# Reading a Nanobody Interface on a DUF971 Domain Protein

## The two chains

The target is a DUF971 domain-containing protein from an Acidobacteriota bacterium. The binder is a nanobody, a single antibody domain that reaches its target mainly through loops called CDRs. Residues are numbered sequentially along each chain as shown.

Target: MTESYDRQAPETLALTGDNHVLQINWDDAHVSRHRLDALRAECPCAHCQGHSPEQSLNLTPAQFAGIQLTDMAVVGRYAYNLVFSDGHNTGIYTLKILYELPNSA

Starting design: EVQLVESGGGLVQAGGSLGLSCSASGLAFSIHTMGWYRQAPGKQREFVARITSGGSTDYADTVKGRFTISRDNAKNTVYLQMNSLKPEDTAVYYCSSGIGDRISYWGQGTLVTVSS

Predicted complex (target, then binder):
Amino acid sequence: MTESYDRQAPETLALTGDNHVLQINWDDAHVSRHRLDALRAECPCAHCQGHSPEQSLNLTPAQFAGIQLTDMAVVGRYAYNLVFSDGHNTGIYTLKILYELPNSA
Amino acid sequence: EVQLVESGGGLVQAGGSLGLSCSASGLAFSIHTMGWYRQAPGKQREFVARITSGGSTDYADTVKGRFTISRDNAKNTVYLQMNSLKPEDTAVYYCSSGIGDRISYWGQGTLVTVSS
């Protein structure tokens, strides 16, 4: 069940599941658990989302098996840039995206 | 923009103590491994200490028992307490940051001079 984002903030961040899961404990007690392969497949950047629905790349977590997070930097006040072990570094994941994305772990 | 800013360097007599700190900004600090490296004139940068996101620590043999690394995730700060300082500890001390085994960021360094 997906809850709506409304200014919740992360209280803690952790890499769990032998460093394959990003866990976020939010200040409203919501817990996000995102496999890194799923996050990579859901990357919001223009390239990964295609330029239109007809040009979708149809990325799946299976294409990114074993992917690791190599960096996670703050962007503005409400987002992170996630950098992955395949060198992909263009995804800006807003707090809204991270909060509302269904748990994959 | 990611920044690592070291402070606390200076001149200290042999046998003395000095505390370094490194303030981090622009990172998801709590999931990063933080470290200290040092470089003496004419030498290569060498590992001093590191502390993982989970709090596990590791030290170079040359500093074990004298140096203590710690972190405060609420302040986005990592510390290096240096005791029983020796002239051979003289170096520029650099803060480092990365996830897992990587180092993605370095500070500009702070000079520690230990006089005999």

Every structure and every binding outcome here is computed; nothing has been measured in a laboratory.

## The site

Two stretches of the target form most of the site. One is a strand running from Glu11 to Leu15. The other spans Leu69 to Gly76, mostly strand with a loop residue at each end. Tyr80 lies close by.

In the starting design, CDR1 covers much of this surface. The backbones of the binder's Gly26 and Ala28 hydrogen-bond to the backbones of the target's Val74 and Met72. Ser30 bonds to the backbone of Leu13, Ile31 packs against Leu13, Ala14 and Met72, and His32 bonds to Asp71. From CDR3, Ile99 packs on Leu69, Thr70 and Asp71, Arg102 packs on Thr70, and Tyr105 both packs on Asp71 and hydrogen-bonds to it.

Each variant below changes the working design, meaning the best one so far. Try to predict each outcome before reading the result.

## CDR1 and CDR3 along the Leu69 to Gly76 stretch

Determine whether the A28W variant retains, exceeds, or falls short of the predicted binding of the working design. Ala28 is a small CDR1 residue that packs on the target's Met72 while its backbone bonds to the same residue.

Result: Falls short of it, by a wide margin in the prediction. The model no longer settles on a trustworthy placement, so Trp28 has no contacts worth reading. A likely reason is size: a large aromatic ring replaces a tiny side chain in a close-packed spot. The starting design remains the working design.

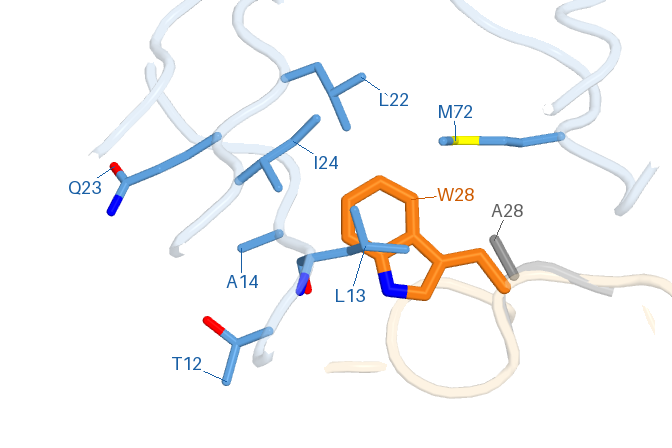
Close-up of A28W laid onto the earlier design's pose, with the old side chain gray, the new one orange and target residues including Leu13 and Met72 blue. Dashes in these pictures mark polar contacts in a single prediction; some don't hold up in repeat predictions, and the text doesn't count them.

If you tried S104F in the binder, what outcome for predicted binding would you anticipate? Ser104 sits in CDR3 and makes only slight contact with the target's Thr70.

Result: A decline, and a large one. The predicted complex loses its definition, leaving no reliable contacts for Phe104. Phenylalanine is bulky and cannot hydrogen-bond through its side chain, which may suit this position beside a polar threonine poorly. Ser104 stays.

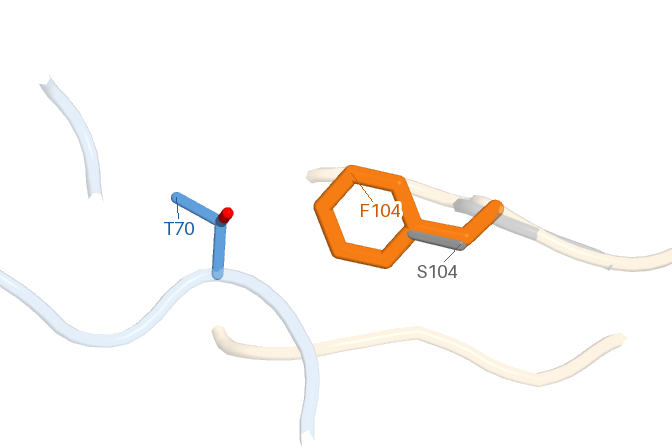
Close-up of S104F laid onto the earlier design's pose, with the target's Thr70.

Had the designers chosen H32F/I99L/R102I, would the binder be predicted to hold the target more firmly? His32 hydrogen-bonds to the target's Asp71, Ile99 packs on Leu69, Thr70 and Asp71, and Arg102 packs on Thr70.

Result: No, less firmly. The binder is modelled in a different pose: Leu99 now packs on Leu13, Ala14 and Met72, Ile102 packs on Pro10, Thr12 and Leu13, and Phe32 has no steady contact. Phenylalanine cannot replace histidine's hydrogen bond to Asp71, which may contribute, but the three changes cannot be separated. None is carried forward.

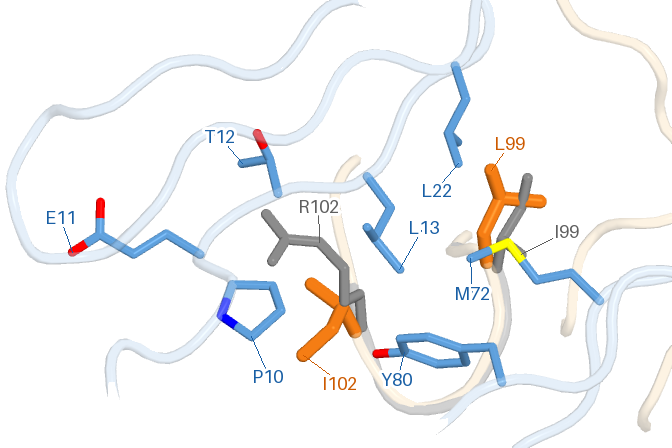
Close-up of I99L and R102I, with the old binder laid onto the new pose, near the target's Pro10, Thr12, Leu13 and Met72.

True or false: I99S strengthens predicted binding to the target. Ile99 is the CDR3 residue packed across Leu69, Thr70 and Asp71.

Result: False; predicted binding gets much weaker. No dependable arrangement of the two chains emerges, so Ser99 cannot be assigned contacts. Serine is smaller and more polar than isoleucine, so the loss of greasy packing surface is a reasonable explanation. Ile99 is kept.

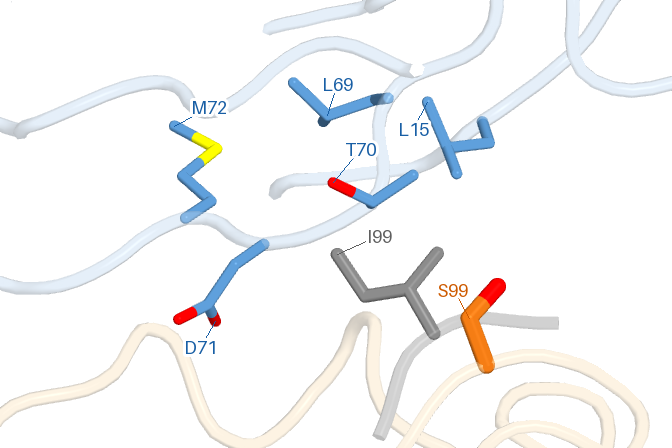
Close-up of I99S laid onto the earlier design's pose, with the target's Leu69, Thr70 and Asp71.

## From the Leu13 strand across to Val74

Would swapping the working design for the S30D variant improve our predicted hit against the target? Ser30, in CDR1, uses its side chain to hydrogen-bond to the backbone of the target's Leu13.

Result: Yes, an improvement. Asp30 keeps the bond to Leu13's backbone and also packs on that residue. Aspartate is slightly larger than serine and still accepts hydrogen bonds, so the extra contact plausibly helps. S30D joins the working design, in which Ile31 now also touches Leu15.

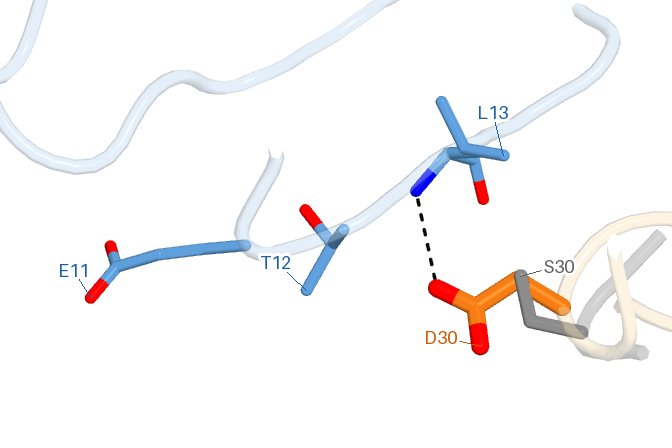
Close-up of S30D beside the target's Glu11, Thr12 and Leu13.

Answer with up, down, or flat: how does the I99L variant affect predicted binding? In the working design, Ile99 still packs on the target's Leu69, Thr70 and Asp71.

Result: Down. Leu99 packs on the same three residues, so the listed contacts do not explain the drop. Isoleucine and leucine are equally greasy and differ only in shape, and any effect of that shape is too subtle to read here. Ile99 remains in place.

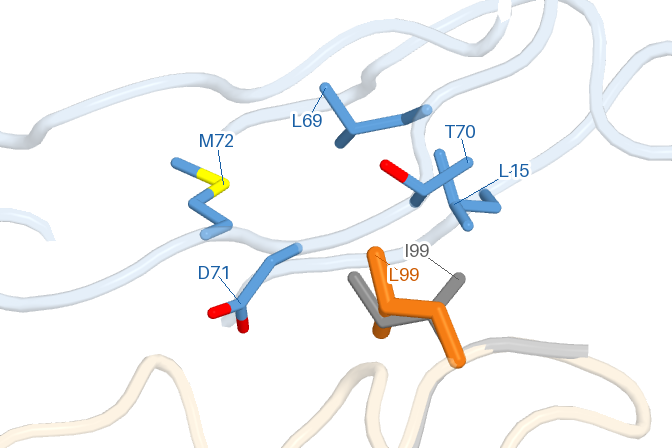
Close-up of I99L with the target's Leu69, Thr70 and Asp71.

Determine whether the G26T variant retains, exceeds, or falls short of the predicted binding of the working design. Gly26 opens CDR1, and its backbone hydrogen-bonds to the backbone of the target's Val74.

Result: Falls short of it. Thr26 keeps that backbone bond, and its added side chain gains no listed contact with the target. The contacts offer no clear reason for the loss. Gly26 stays.

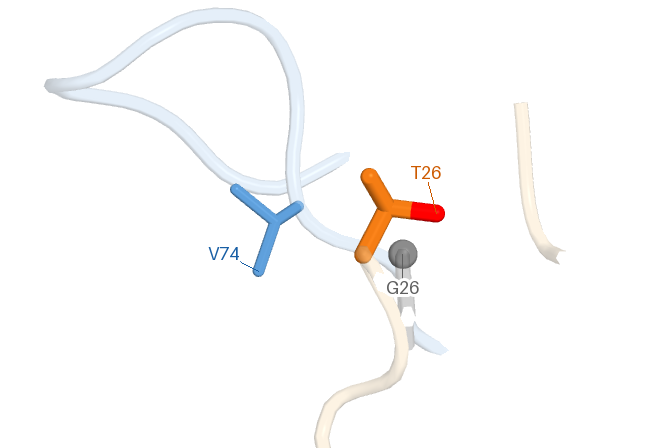
Close-up of G26T with the target's Val74.

If you tried L27F/A28L/Y105T in the binder, what outcome for predicted binding would you anticipate? Leu27 lightly touches Met72, Ala73 and Val74. Ala28 packs on Met72 and bonds to it through its backbone. Tyr105, in CDR3, packs on Asp71 and hydrogen-bonds to it.

Result: A decline, and a large one. The pose shifts. Leu28 spreads over Met72, Ala73, Val74 and Tyr80 but loses the backbone bond, while Phe27 and Thr105 have no steady contact. Ser53 gains a bond to Leu15's backbone, yet Gly26's bond to Val74, Asp30's bond to Leu13 and Ile31's packing on Leu15 all disappear. More greasy contact at position 28 evidently does not make up for these losses in the model, though no single change can be blamed. The working design is unaltered.

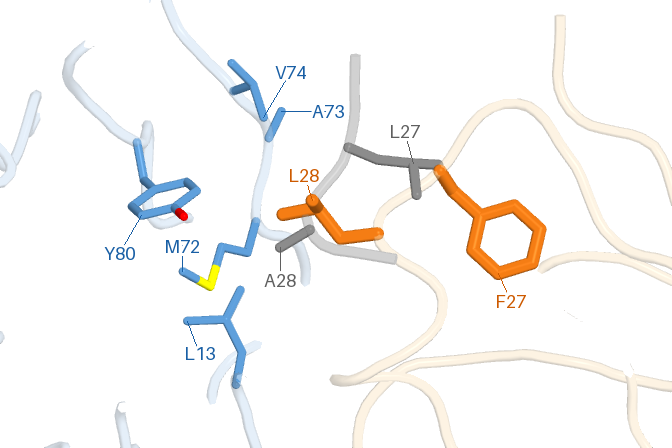
Close-up of A28L and L27F near the target's Met72, Ala73, Val74 and Tyr80.

## Around the CDR3 loop and the Leu13 to Met72 patch

Had the designers chosen D101S, would the binder be predicted to hold the target more firmly? Asp101 lies in CDR3 but makes no steady contact with the target.

Result: No, less firmly. Ser101 has no steady contact either, so the interface does not explain the outcome. The change removes a negative charge, and its effect may be indirect, perhaps through the loop itself. Asp101 is retained.

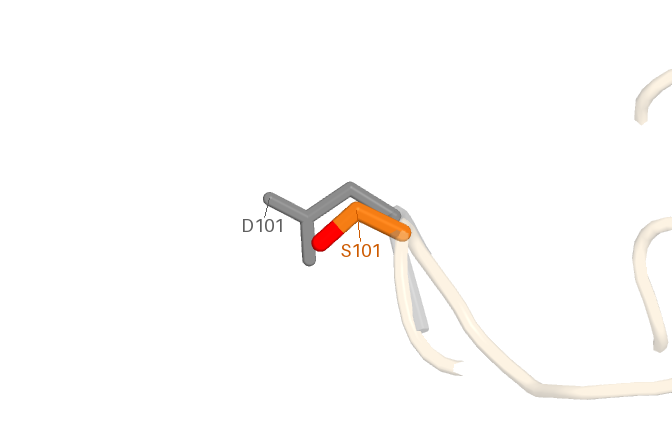
Close-up of D101S, where no target residue is close enough to be drawn.

True or false: G26P/I31Y/I99L strengthens predicted binding to the target. Gly26 bonds to Val74 through its backbone, Ile31 packs on Leu13, Ala14, Leu15 and Met72, and Ile99 packs on Leu69, Thr70 and Asp71.

Result: False; predicted binding gets much weaker. The model gives no stable picture of the complex, so none of the new residues has readable contacts. Proline lacks the backbone hydrogen that other residues can offer for bonding, which could matter at position 26, but the three changes arrive together and the blame cannot be divided. All three are dropped.

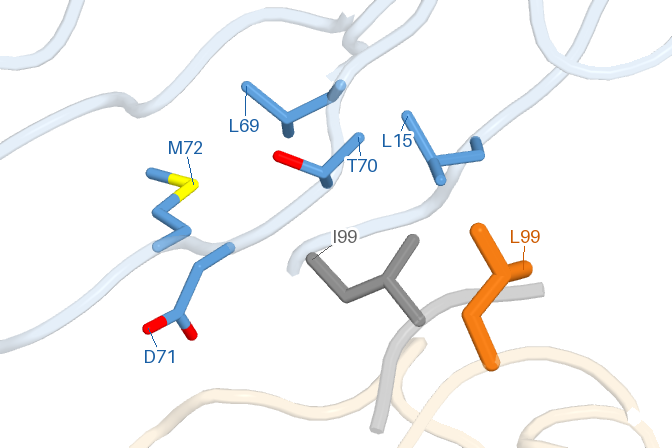
Close-up of I99L from this variant, laid onto the earlier design's pose, with the target's Leu69, Thr70 and Asp71.

Would swapping the working design for the L27W/D30Y/I99K variant improve our predicted hit against the target? Leu27 grazes Met72, Ala73 and Val74, Asp30 bonds to Leu13's backbone and packs on Leu13, and Ile99 packs on Leu69, Thr70 and Asp71.

Result: No, a severe setback. The two chains have no convincing modelled arrangement. I99K puts a charged side chain where a greasy one was packed, which is a plausible source of trouble, but the other two changes may contribute as much. The earlier residues stay.

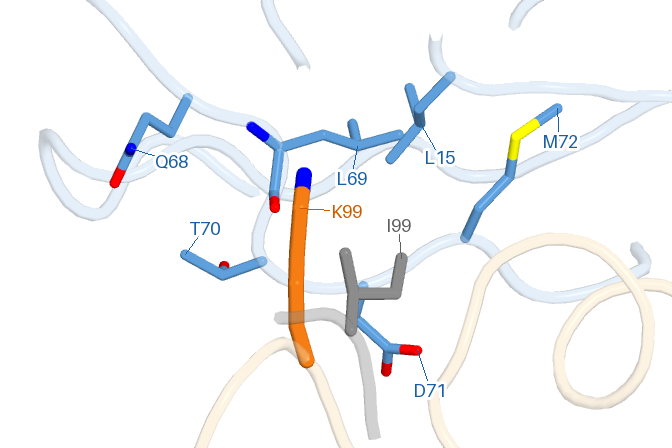
Close-up of I99K laid onto the earlier design's pose, with the target's Gln68, Leu69, Thr70 and Asp71.

Answer with up, down, or flat: how does the I31Q variant affect predicted binding? Ile31 sits in CDR1 and packs on the target's Leu13, Ala14, Leu15 and Met72.

Result: Down, and steeply. The predicted placement becomes unreliable, leaving Gln31's contacts unknown. Glutamine is polar, whereas this patch of the target is largely greasy, so the mismatch is a sensible inference. Ile31 is kept.

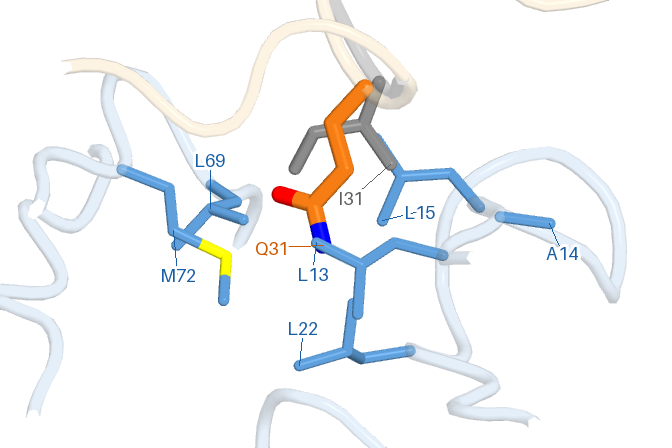
Close-up of I31Q laid onto the earlier design's pose, with the target's Leu13, Ala14, Leu15 and Met72.

## Both ends of the Leu69 to Gly76 stretch

Determine whether the G26R/H32Y/I99L variant retains, exceeds, or falls short of the predicted binding of the working design. Gly26 bonds to Val74 through its backbone, His32 hydrogen-bonds to Asp71, and Ile99 packs on Leu69, Thr70 and Asp71.

Result: Exceeds it. Arg26 keeps the backbone bond, packs on Val74 and adds a side-chain bond to the backbone of Gly76. Tyr32 keeps the bond to Asp71 and adds one to Met72's backbone. Leu99 touches the same residues as before. The added polar contacts at 26 and 32 probably help, though their shares are unknown; I99L alone was predicted to be worse in the earlier background. All three changes enter the working design.

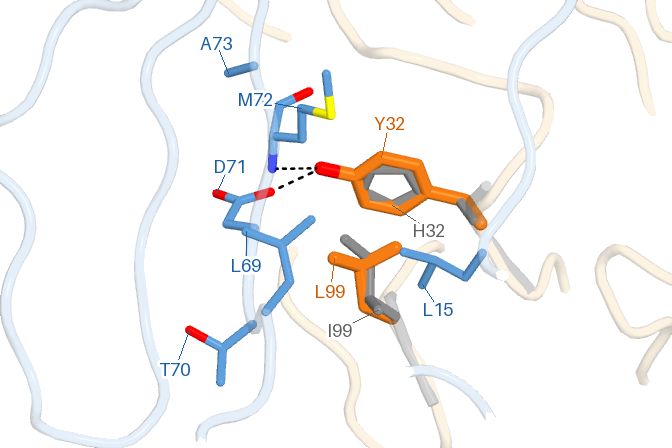
Close-up of I99L and H32Y with the target's Leu69, Thr70, Asp71 and Met72.

If you tried L99F in the binder, what outcome for predicted binding would you anticipate? Leu99 packs on the target's Leu69, Thr70 and Asp71.

Result: A decline. Phe99 keeps those three contacts and adds Leu15, so a longer contact list does not bring better predicted binding. The ring may be too bulky or rigid for this spot, but the contacts alone do not show it. Leu99 stays.

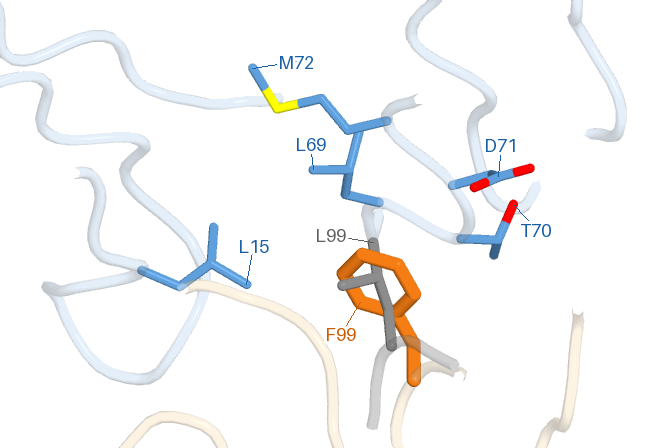
Close-up of L99F with the target's Leu15, Leu69, Thr70 and Asp71.

Had the designers chosen R26L, would the binder be predicted to hold the target more firmly? Arg26 packs on Val74, bonds to it through its backbone, and reaches Gly76's backbone with its side chain.

Result: No, far less firmly. The model loses a clear view of how the chains meet. Leucine's side chain cannot form hydrogen bonds, so the link to Gly76 cannot be kept, which may be part of the cause. Arg26 remains.

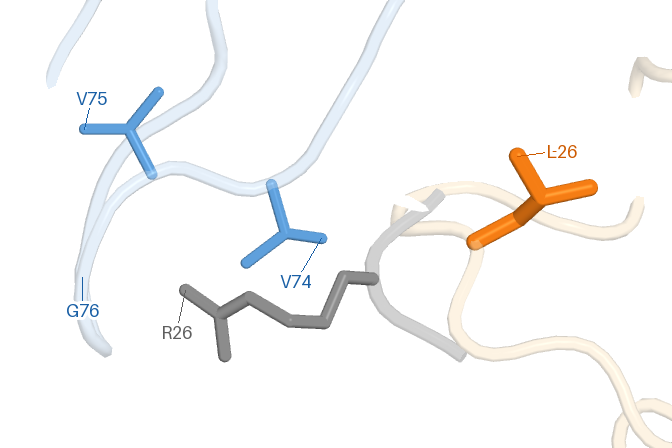
Close-up of R26L laid onto the earlier design's pose, with the target's Val74, Val75 and Gly76.

True or false: R26K/Y32D/L99A strengthens predicted binding to the target. Arg26 contacts Val74 and Gly76, Tyr32 hydrogen-bonds to Asp71 and to Met72's backbone, and Leu99 packs on Leu69, Thr70 and Asp71.

Result: False; predicted binding gets much weaker. No credible docked arrangement survives. Y32D would place a negative charge near the target's negative Asp71, and L99A trims away greasy surface; either could hurt, but the variant cannot say which does. The working design carries on without them.

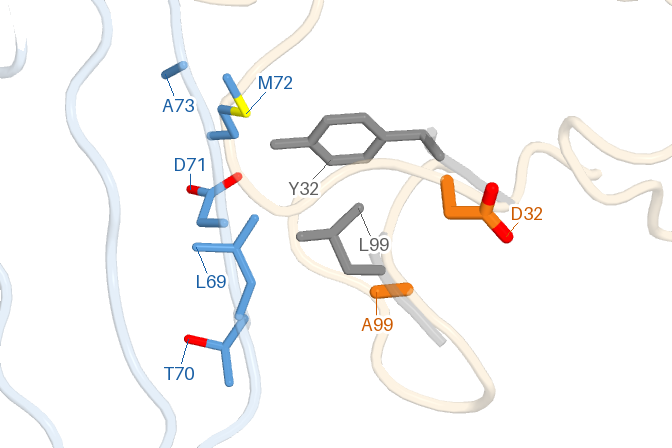
Close-up of Y32D and L99A laid onto the earlier design's pose, with the target's Leu69, Thr70, Asp71 and Met72.

Would swapping the working design for the L27F/R102S/S104D variant improve our predicted hit against the target? Leu27 brushes Met72, Ala73 and Val74, Arg102 packs on Thr70, and Ser104 only just reaches Thr70.

Result: No, a severe setback. The modelled complex is too uncertain to yield contacts. R102S shortens a side chain that packs on Thr70, a possible factor, but the three changes remain entangled. None is adopted.

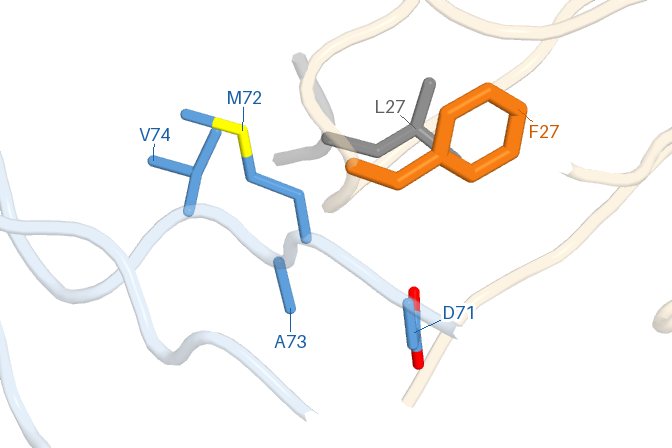
Close-up of L27F near the target's Asp71, Met72, Ala73 and Val74.

Answer with up, down, or flat: how does the S104N variant affect predicted binding? Ser104 has only a marginal contact with the target's Thr70.

Result: Up. Asn104 uses its side chain to hydrogen-bond to Thr70's backbone. Asparagine is longer than serine and still polar, so this new bond is the likely reason for the gain. S104N enters the working design.

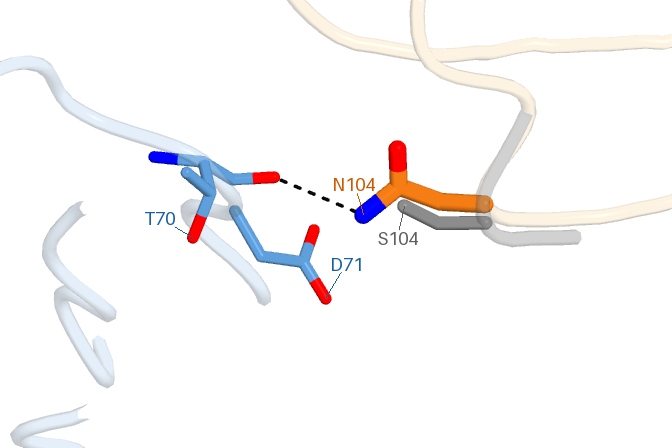
Close-up of S104N with the target's Thr70 and Asp71.

## The finished interface

The overall best design carries G26R, S30D, H32Y, I99L and S104N, and its predicted binding is far better than the starting design's.

Final design: EVQLVESGGGLVQAGGSLGLSCSASRLAFDIYTMGWYRQAPGKQREFVARITSGGSTDYADTVKGRFTISRDNAKNTVYLQMNSLKPEDTAVYYCSSGLGDRINYWGQGTLVTVSS

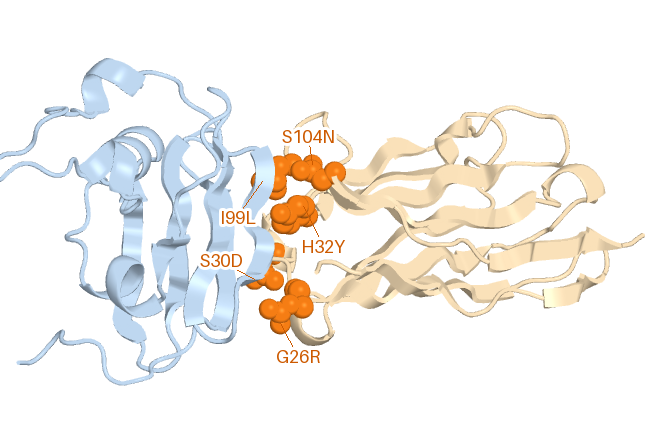
The whole final complex, with the target pale blue, the binder pale orange and the side chains that differ from the start shown as orange spheres.

## What this target wants from a binder

The predictions favor a CDR1 that lies along the target's Met72 to Gly76 stretch and reaches over to Leu13. Position 28 is best left as small alanine: tryptophan alone is predicted to be very damaging, and leucine fares badly in a combination. Position 31 calls for a greasy side chain, with isoleucine preferred over glutamine; tyrosine was seen only in a failed combination. Position 30 favors aspartate over serine, at the backbone of Leu13.

At position 26, arginine looks useful for reaching Gly76, and replacing it with leucine is costly. Position 32 seems to want a side chain that can hydrogen-bond to Asp71, such as tyrosine. Support for both arginine and tyrosine comes from a joint change, so their separate worth stays open.

In CDR3, position 99 needs a mid-sized greasy residue. Serine and phenylalanine are both predicted to be worse, and the choice between isoleucine and leucine appears to depend on the rest of the design. Position 104 favors asparagine, which can bond to Thr70's backbone, over bulky phenylalanine. Keeping Arg102 and Tyr105 is prudent, since they touch Thr70 and Asp71, though neither has been tested alone. Asp101 also merits keeping, for reasons the contacts do not reveal.

The main things to avoid are oversized side chains in tight places, polar ones on the greasy patches, and the assumption that more contacts always mean better predicted binding.